The starting design was an antibody Fv, modelled with loops from both chains resting on a mostly helical face of its target, a HEPN domain-containing protein from Prevotellaceae.

Target sequence: MEQITKDSIEQAYCFFHQKYCVYAYSDNLQQKDDIEYAISLFIEGMNQTLYKTLSAGKDDFLLCHASFSDDIKKAVAMLENML

Starting design: VH: QVQLVQSGAEVKKPGSSVKVSCKASGYTLNSMSIHWVRQAPGQGLEWMGEIILVFDRIDYNQRFKGRVTITADESTSTAYMELSSLRSEDTAVYYCARTEGRRRIYMSIWGQGTLVTVSS VL: DIVMTQTPLSLSVTPGQPASISCRSSQSFVQINGRTQLHWYLQKPGQSPQLLIYEVSKRASGVPDRFSGSGSGTDFTLKISRVEAEDVGVYYCMQRYNFINTFGQGTKLEIK

In silico complex, binder last:
């Protein structure tokens, strides 16, 4: 298992926070779909132990359209507390 | 309906380069991933690389690293693959393929293919 | 690099009979998030490849339900419950792990 580092937390926070700020207030469906896609790609390359920690046992965390808004909000809050 | 239209067949000499284009009609490139895949005569599919436009990220098959350059021009909705230092074994049909849908991580729409023939 | 090995490399089937194609990876590529990016493509004669199955078992749009995928770990299978004349072509598995994609060598399906 990869070790969670301060850099991995900071990188994830910066990326997720930026995307959440745009997502939360966007009326553009294409923009929202692009953000979900970008997050899915970030997850593919991020620290896997950190992703697992953020998911807290939830399947498809940040990868399901129906729950994405709640998931990203939770992820940002958790990352902020880890800083 | 989204289509990928590739440039026409090319005949090249060994040691030269080829640049194949792939135009996405009906969509811009900025929300998708473009893959390049080749197929030598009578052979299987070989993944060459992927450009992920939302990240400005490019990943290459290690086998081709140093000879393949993948680029995109968002203003023309066109992706490019350039293969340098051509050899006879580079004779193949070259496909572009794009991701589609919410997951966008697998090749769902394919171009028609471009035959590149390398001969002296 | 992950190597994908398909068996058989060639398959000749009487119409209406089932077919089964195996794909094995040299190592596990299941992501920690639980996703397995194993996909199946069909290339019909003279055509570009087309997606059949994504993420092991999910059928792409317009793919008949006689096609099914299964597997886990390093062993994956594509099944056709009743082969039809339109099913001829070469079937490829493909995996994705950490932004690297790899095709199997292909399985040619012919009608007897």

Residues are numbered sequentially along each chain, not by an antibody scheme. All structures and effects on binding were computed, so they are plausible estimates rather than measurements.

Heavy I52, V54 and F55 covered a hydrophobic patch formed by target F15, A38, L41 and F42, while heavy R102 and R104 met the acidic cluster of target D33, D34 and E36. In the light chain, R96 and F99 converged on target E44, and I32 and N33 lay against target Q48, Y51 and K52.

Round 1 introduced light I32L/Q37P in CDR-L1. The isoleucine had rested on target Q48 and K52, and the glutamine had grazed target E44. Applied to the starting design, the pair was predicted to be about neutral for binding and was not kept. Light L32 retained only target Q48, and light P37 made no lasting contact, suggesting that the lost interactions contributed little.

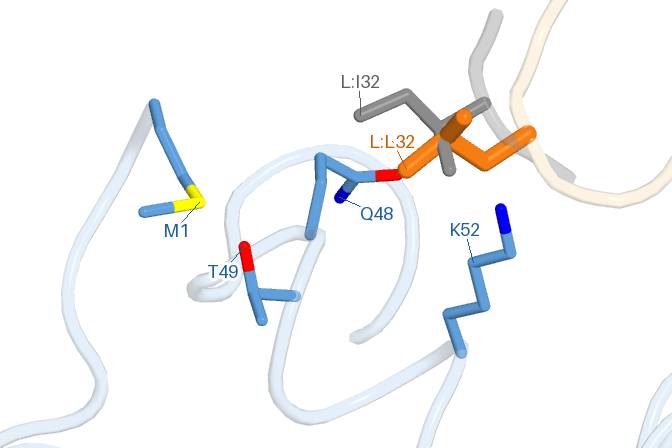
Light I32L beside target Q48 and K52, with the old side chain in gray, the new one in orange and target residues in blue. Throughout, dashed lines are the polar contacts of just the one model drawn; the description keeps to bonds found in a majority of the models.

Round 2 tried light Q31K/N33L/F99K. Light Q31 had brushed target E44, and light N33 had leaned on target Y51. Light F99 had packed against target E44 and G45, with a backbone hydrogen bond to the glutamate. The mutations appeared to impair predicted binding and were dropped. The variant could not be placed reliably on the target. Although lysine might seem to suit a glutamate, the added charges may not have repaid the loss of packing.

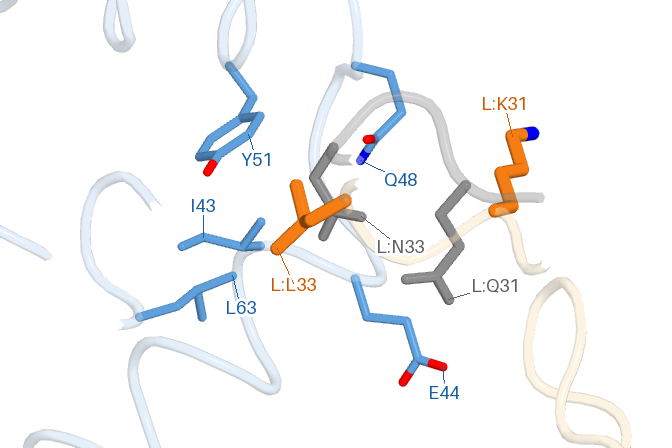
Light N33L and Q31K near target E44, Y51 and L63.

Round 3 examined heavy R102H/light F99N. The arginine had formed salt bridges with target D33 and E36 and a hydrogen bond with target H65, while the phenylalanine had covered target E44 and G45. The prediction was reduced binding, and the starting design stood. No dependable pose emerged. Histidine is shorter than arginine and mostly uncharged, and asparagine lacks a ring, so either mutation could have been responsible.

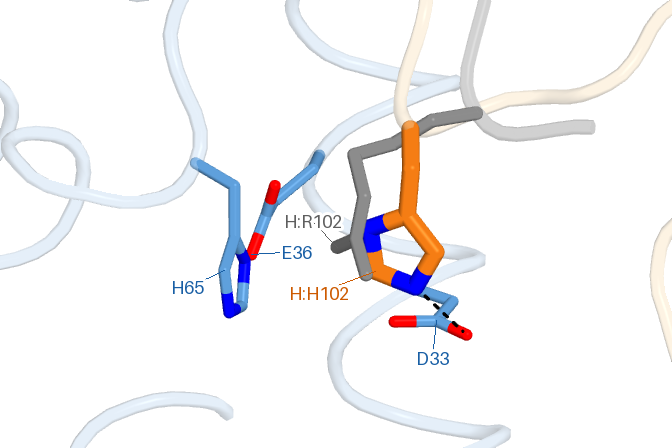
Heavy R102H with target D33, E36 and H65.

Round 4 made heavy V54Y/F55D in CDR-H2, where the valine had touched target A38 and the phenylalanine target F15, L41 and F42. Applied to the best design so far, the pair was computed to disfavor binding and was set aside. Its placement was uncertain. Burying a carboxylate among hydrophobic side chains is costly, which made the aspartate a likely cause, though the bulkier tyrosine may have contributed.

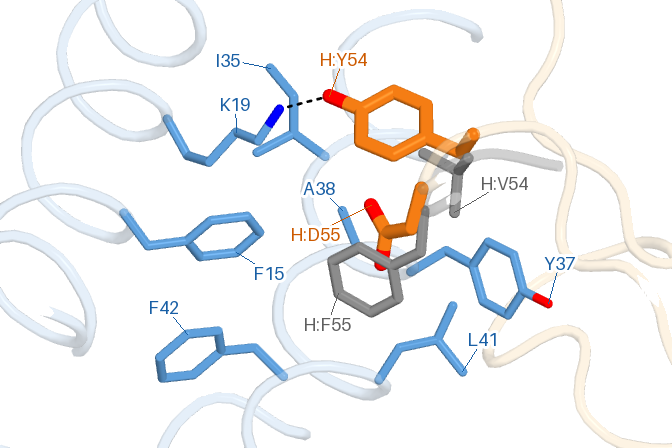
Heavy V54Y/F55D among target F15, A38, L41 and F42.

Round 5 tested light R96H/F99R in CDR-L3, replacing both the arginine that paired with target E44 and the ring that lay against it. In the model this appeared to weaken binding, and it was not adopted. No reliable contacts could be read, but a positive charge moved along the loop apparently could not substitute for the original salt bridge and ring.

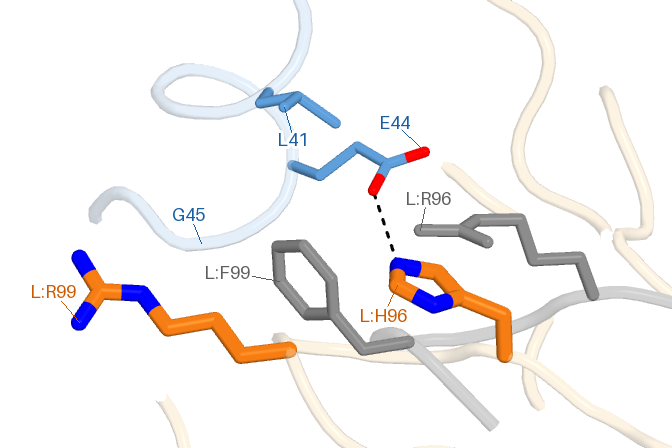
Light R96H/F99R near target L41, E44 and G45.

Round 6 looked at light N98D/F99I. The asparagine had only skimmed target E44, beside the phenylalanine's contacts with target E44 and G45. Binding was predicted to fall, so the pair was discarded. The binding geometry was unresolved. Isoleucine preserved hydrophobicity but not the flat shape of the ring, and aspartate may have been repelled by the target glutamate.

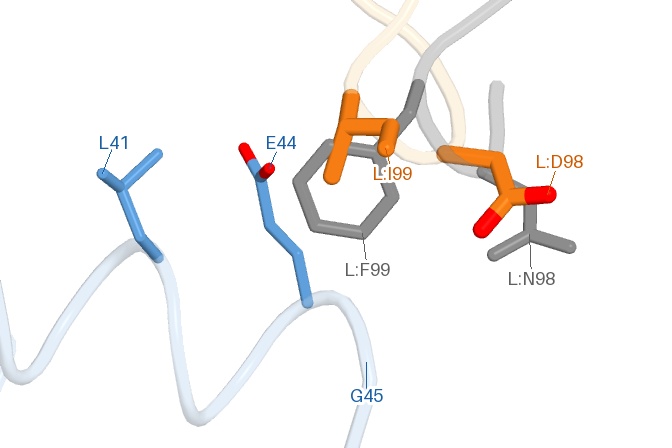
Light N98D/F99I with target L41, E44 and G45.

Round 7 introduced light R96K/F99P, again altering the salt bridge to target E44 and the packing and backbone hydrogen bond beside it. Applied to the best design so far, the mutations disfavored modelled binding and were not retained. No trustworthy pose was found. Lysine keeps the charge with less reach, while proline has no backbone NH and restricts the loop, so either could have disturbed the fit.

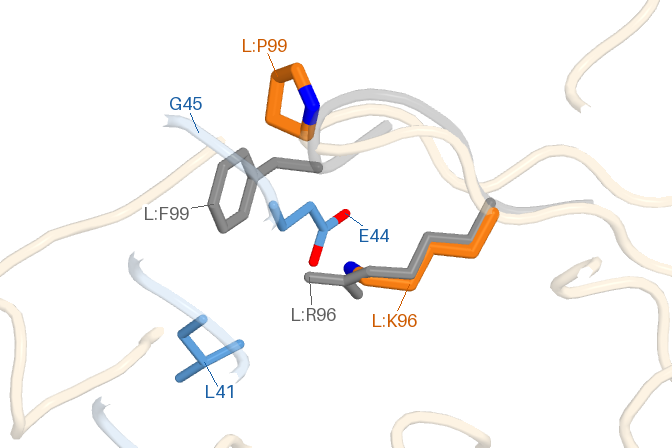
Light R96K/F99P laid onto the earlier design's pose, near target L41, E44 and G45.

Round 8 tried light N98Q/F99G, lengthening the amide that had grazed target E44 and removing the side chain that had covered target E44 and G45. This appeared to impair computed binding, leaving the starting design in place. The variant's position was again unclear. Glycine offers little packing surface and loosens a loop, a plausible explanation that the pair alone could not establish.

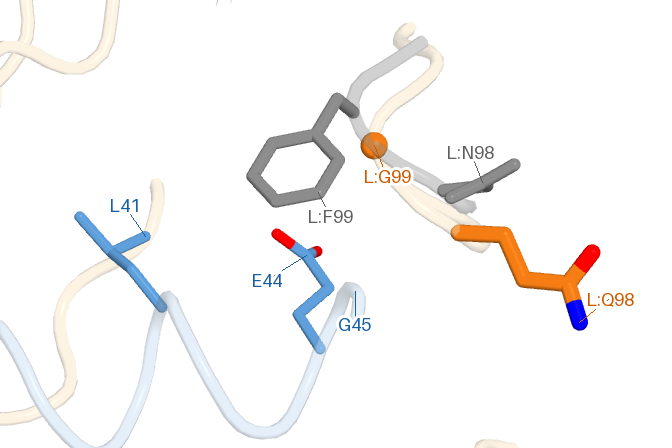
Light N98Q/F99G beside target L41, E44 and G45.

Round 9 examined heavy V54I/light F29L. The valine had sat against target A38, and the phenylalanine had no regular target contact. The prediction was greatly enhanced binding, and this became the best design so far. Heavy I54 packed against target F15 instead, and light R35 gained a hydrogen bond to the backbone of target L63, although light L29 itself stayed off the target. The extra carbon of isoleucine may have filled the hydrophobic patch better, but an indirect effect of the leucine on CDR-L1 was also possible.

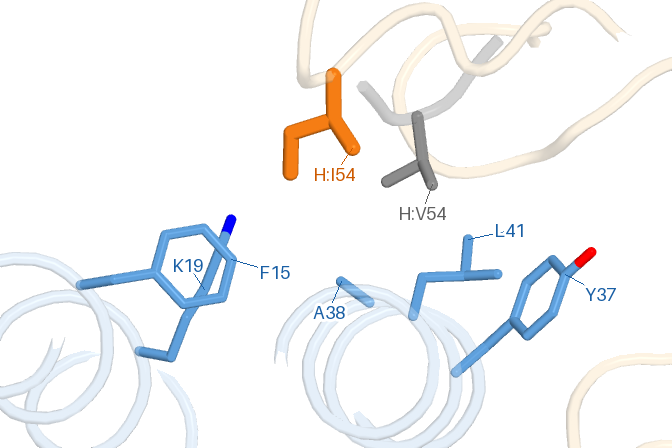
Heavy V54I among target F15, Y37, A38 and L41.

Round 10 made heavy T99D/light R96D. The threonine had packed against target Y37, and the arginine had formed its salt bridge with target E44. Applied to the round 9 design, the pair was predicted to disfavor binding strongly and was rejected. No convincing pose resulted. The charge reversal probably turned attraction to target E44 into repulsion, and the other aspartate added negative charge near an already acidic surface.

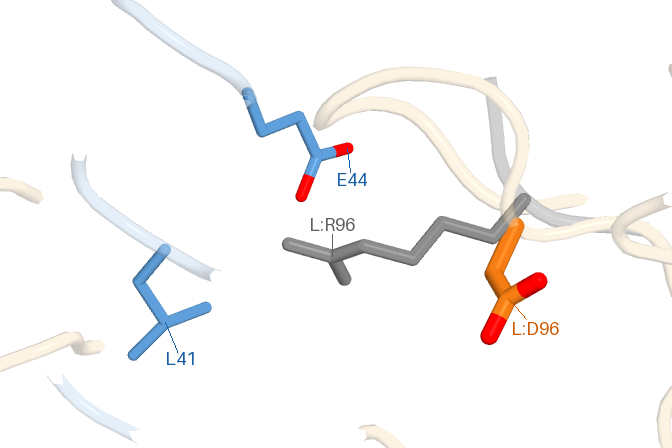
Light R96D laid onto the earlier design's pose, with target L41 and E44.

Round 11 combined heavy G101E/I105L with light N98Q. The glycine had lightly touched target D33 and Y37, the isoleucine had no consistent contact, and the asparagine had brushed target E44. The set appeared to improve predicted binding and was carried forward. Heavy E101 made no stable contact, heavy L105 grazed target E44, and light Q98 grazed target E44 and Q48, which hardly explained the gain.

The pose shifted, however. Heavy I54 gained packing on target D34 and Y37, and heavy R102 traded packing on target D33 for a hydrogen bond to its backbone, while heavy S33 and T99 lost hold of target Y37. The benefit may have come from this reseating. That light N98Q was tolerated here also pointed toward light F99G as the problem in round 8.

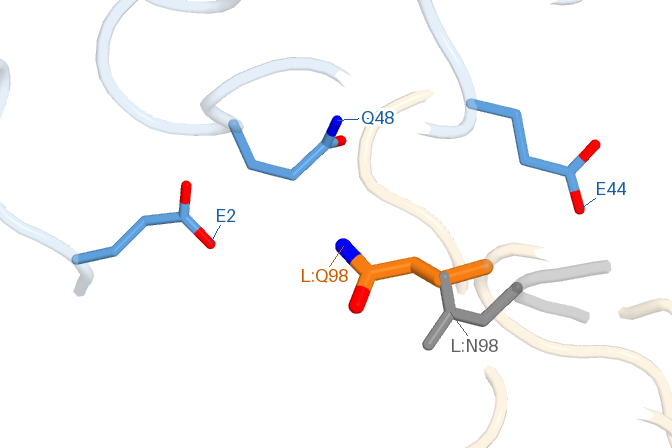
Light N98Q near target E2, E44 and Q48.

Round 12 looked at heavy N30T/R102P. The asparagine had no steady partner, whereas the arginine had salt bridges to target D33 and D34, along with packing and a backbone hydrogen bond to target Y37. Predicted binding fell sharply, and the round 11 design remained. Heavy T30 stayed clear of the target, and heavy P102 merely rested on target D33. Heavy I54 moved from target D34 and Y37 to A38, and heavy R103 picked up a salt bridge to target E36. This apparently could not offset losing an arginine and constraining CDR-H3.

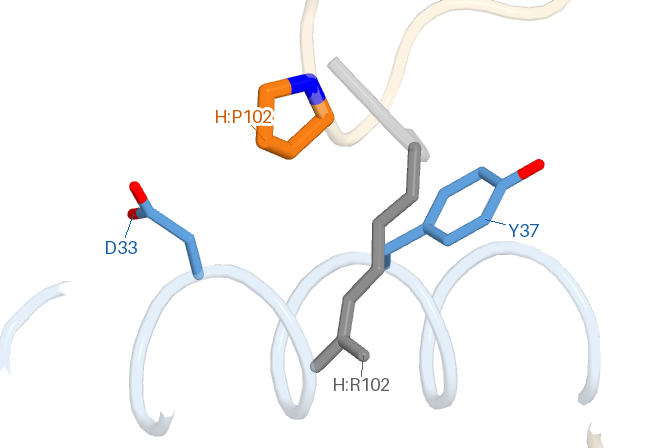
Heavy R102P with target D33 and Y37, the old binder laid onto the new pose.

Round 13 introduced heavy F55L/light Q98R. The phenylalanine had covered target F15, L41 and F42, and the glutamine had only just reached target E44 and Q48. Applied to the best design so far, the pair favored modelled binding and was kept. Heavy L55 held the ring's partners and added target A38. Light R98 formed a salt bridge with target E2, a backbone hydrogen bond to target E44 and hydrogen bonds to the backbone of target G45 and M46, and it lay against target Q48. Some contacts elsewhere lapsed, including heavy I52 on target L41. Arginine's length and hydrogen-bond donors probably suited the carbonyls at the end of the target helix, though the leucine may have shared the credit.

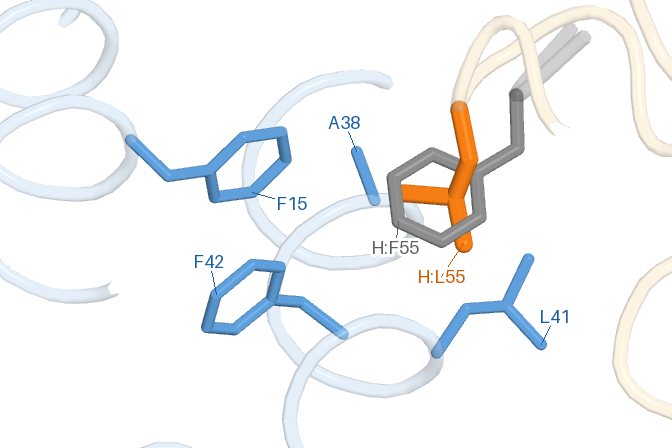
Heavy F55L among target F15, A38, L41 and F42.

Round 14 combined heavy R103V with light Y97N/F99K. The arginine had engaged the side chain and backbone of target D33 and leaned on target Y37. The tyrosine had hydrogen-bonded to target Q48, and the phenylalanine had covered target E44 and G45. The set appeared to impair predicted binding severely and was dropped. Heavy V103 and light N97 lost regular contact, while light K99 kept target E44 but not G45. Heavy R57 gained a salt bridge to target E44, but losses across both chains presumably outweighed it.

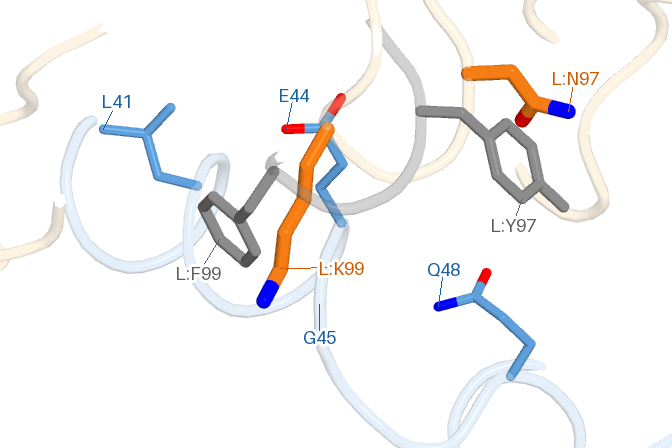
Light Y97N/F99K near target E44, G45 and Q48.

Round 15 examined heavy R103P with light I32V/R98L. Heavy R103 had held target D33 and Y37, light I32 had touched target Q48, Y51 and K52, and light R98 had linked target E2 with the helix end. The prediction was much weaker binding, and the set was not kept. In a shifted pose, heavy P103 had no lasting contact, light V32 reached only target Q48, and light L98 kept only the backbone hydrogen bond to target E44. Heavy E101 also came close to the like-charged target D34. Losing the arginines' polar contacts was the likeliest cause.

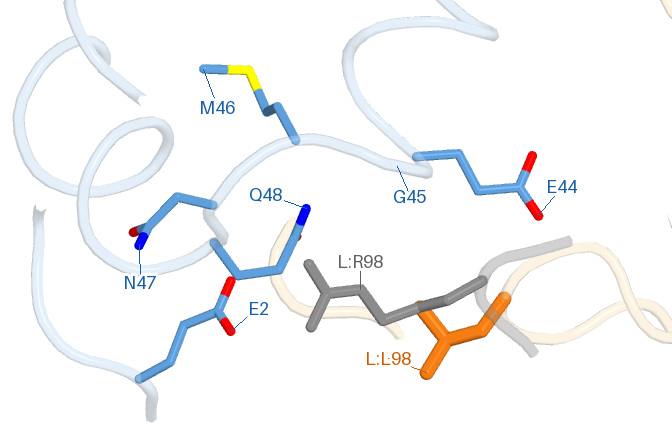
Light R98L with target E2, E44, G45, M46 and Q48.

The best design overall came from round 13. It carried heavy V54I/F55L/G101E/I105L and light F29L/N98R, had a confidently modelled interface, and was predicted to bind far better than the start.

Final design: VH: QVQLVQSGAEVKKPGSSVKVSCKASGYTLNSMSIHWVRQAPGQGLEWMGEIILILDRIDYNQRFKGRVTITADESTSTAYMELSSLRSEDTAVYYCARTEERRRLYMSIWGQGTLVTVSS VL: DIVMTQTPLSLSVTPGQPASISCRSSQSLVQINGRTQLHWYLQKPGQSPQLLIYEVSKRASGVPDRFSGSGSGTDFTLKISRVEAEDVGVYYCMQRYRFINTFGQGTKLEIK

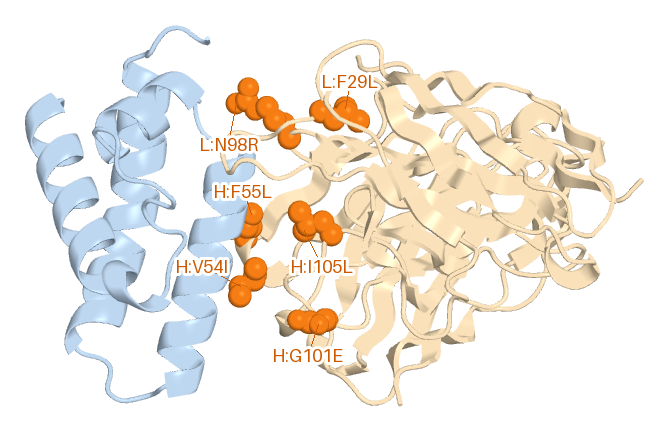
The final complex, with the target in pale blue, the binder in pale orange and side chains that differ from the start as orange spheres.

Because mutations were always made together, the preferences at single positions remain inferences. Against the patch around target F15, A38, L41 and F42, the predictions favored hydrophobic side chains, with isoleucine at heavy 54 and leucine or phenylalanine at heavy 55. They favored arginines at heavy 102 and 103 for target D33, D34 and Y37, at light 96 for target E44, and at light 98 for target E2 and the helix-end backbone. Light F99 supplied a ring over target E44 and G45, and every variant that replaced it fared worse. Light Y97 and the more tolerant light I32 completed the site around target Q48. The predictions argued against removing these arginines, putting proline or glycine at the central contacts, and placing aspartate in the hydrophobic patch or beside target E44, although a glutamate that made no steady contact, heavy E101, was tolerated.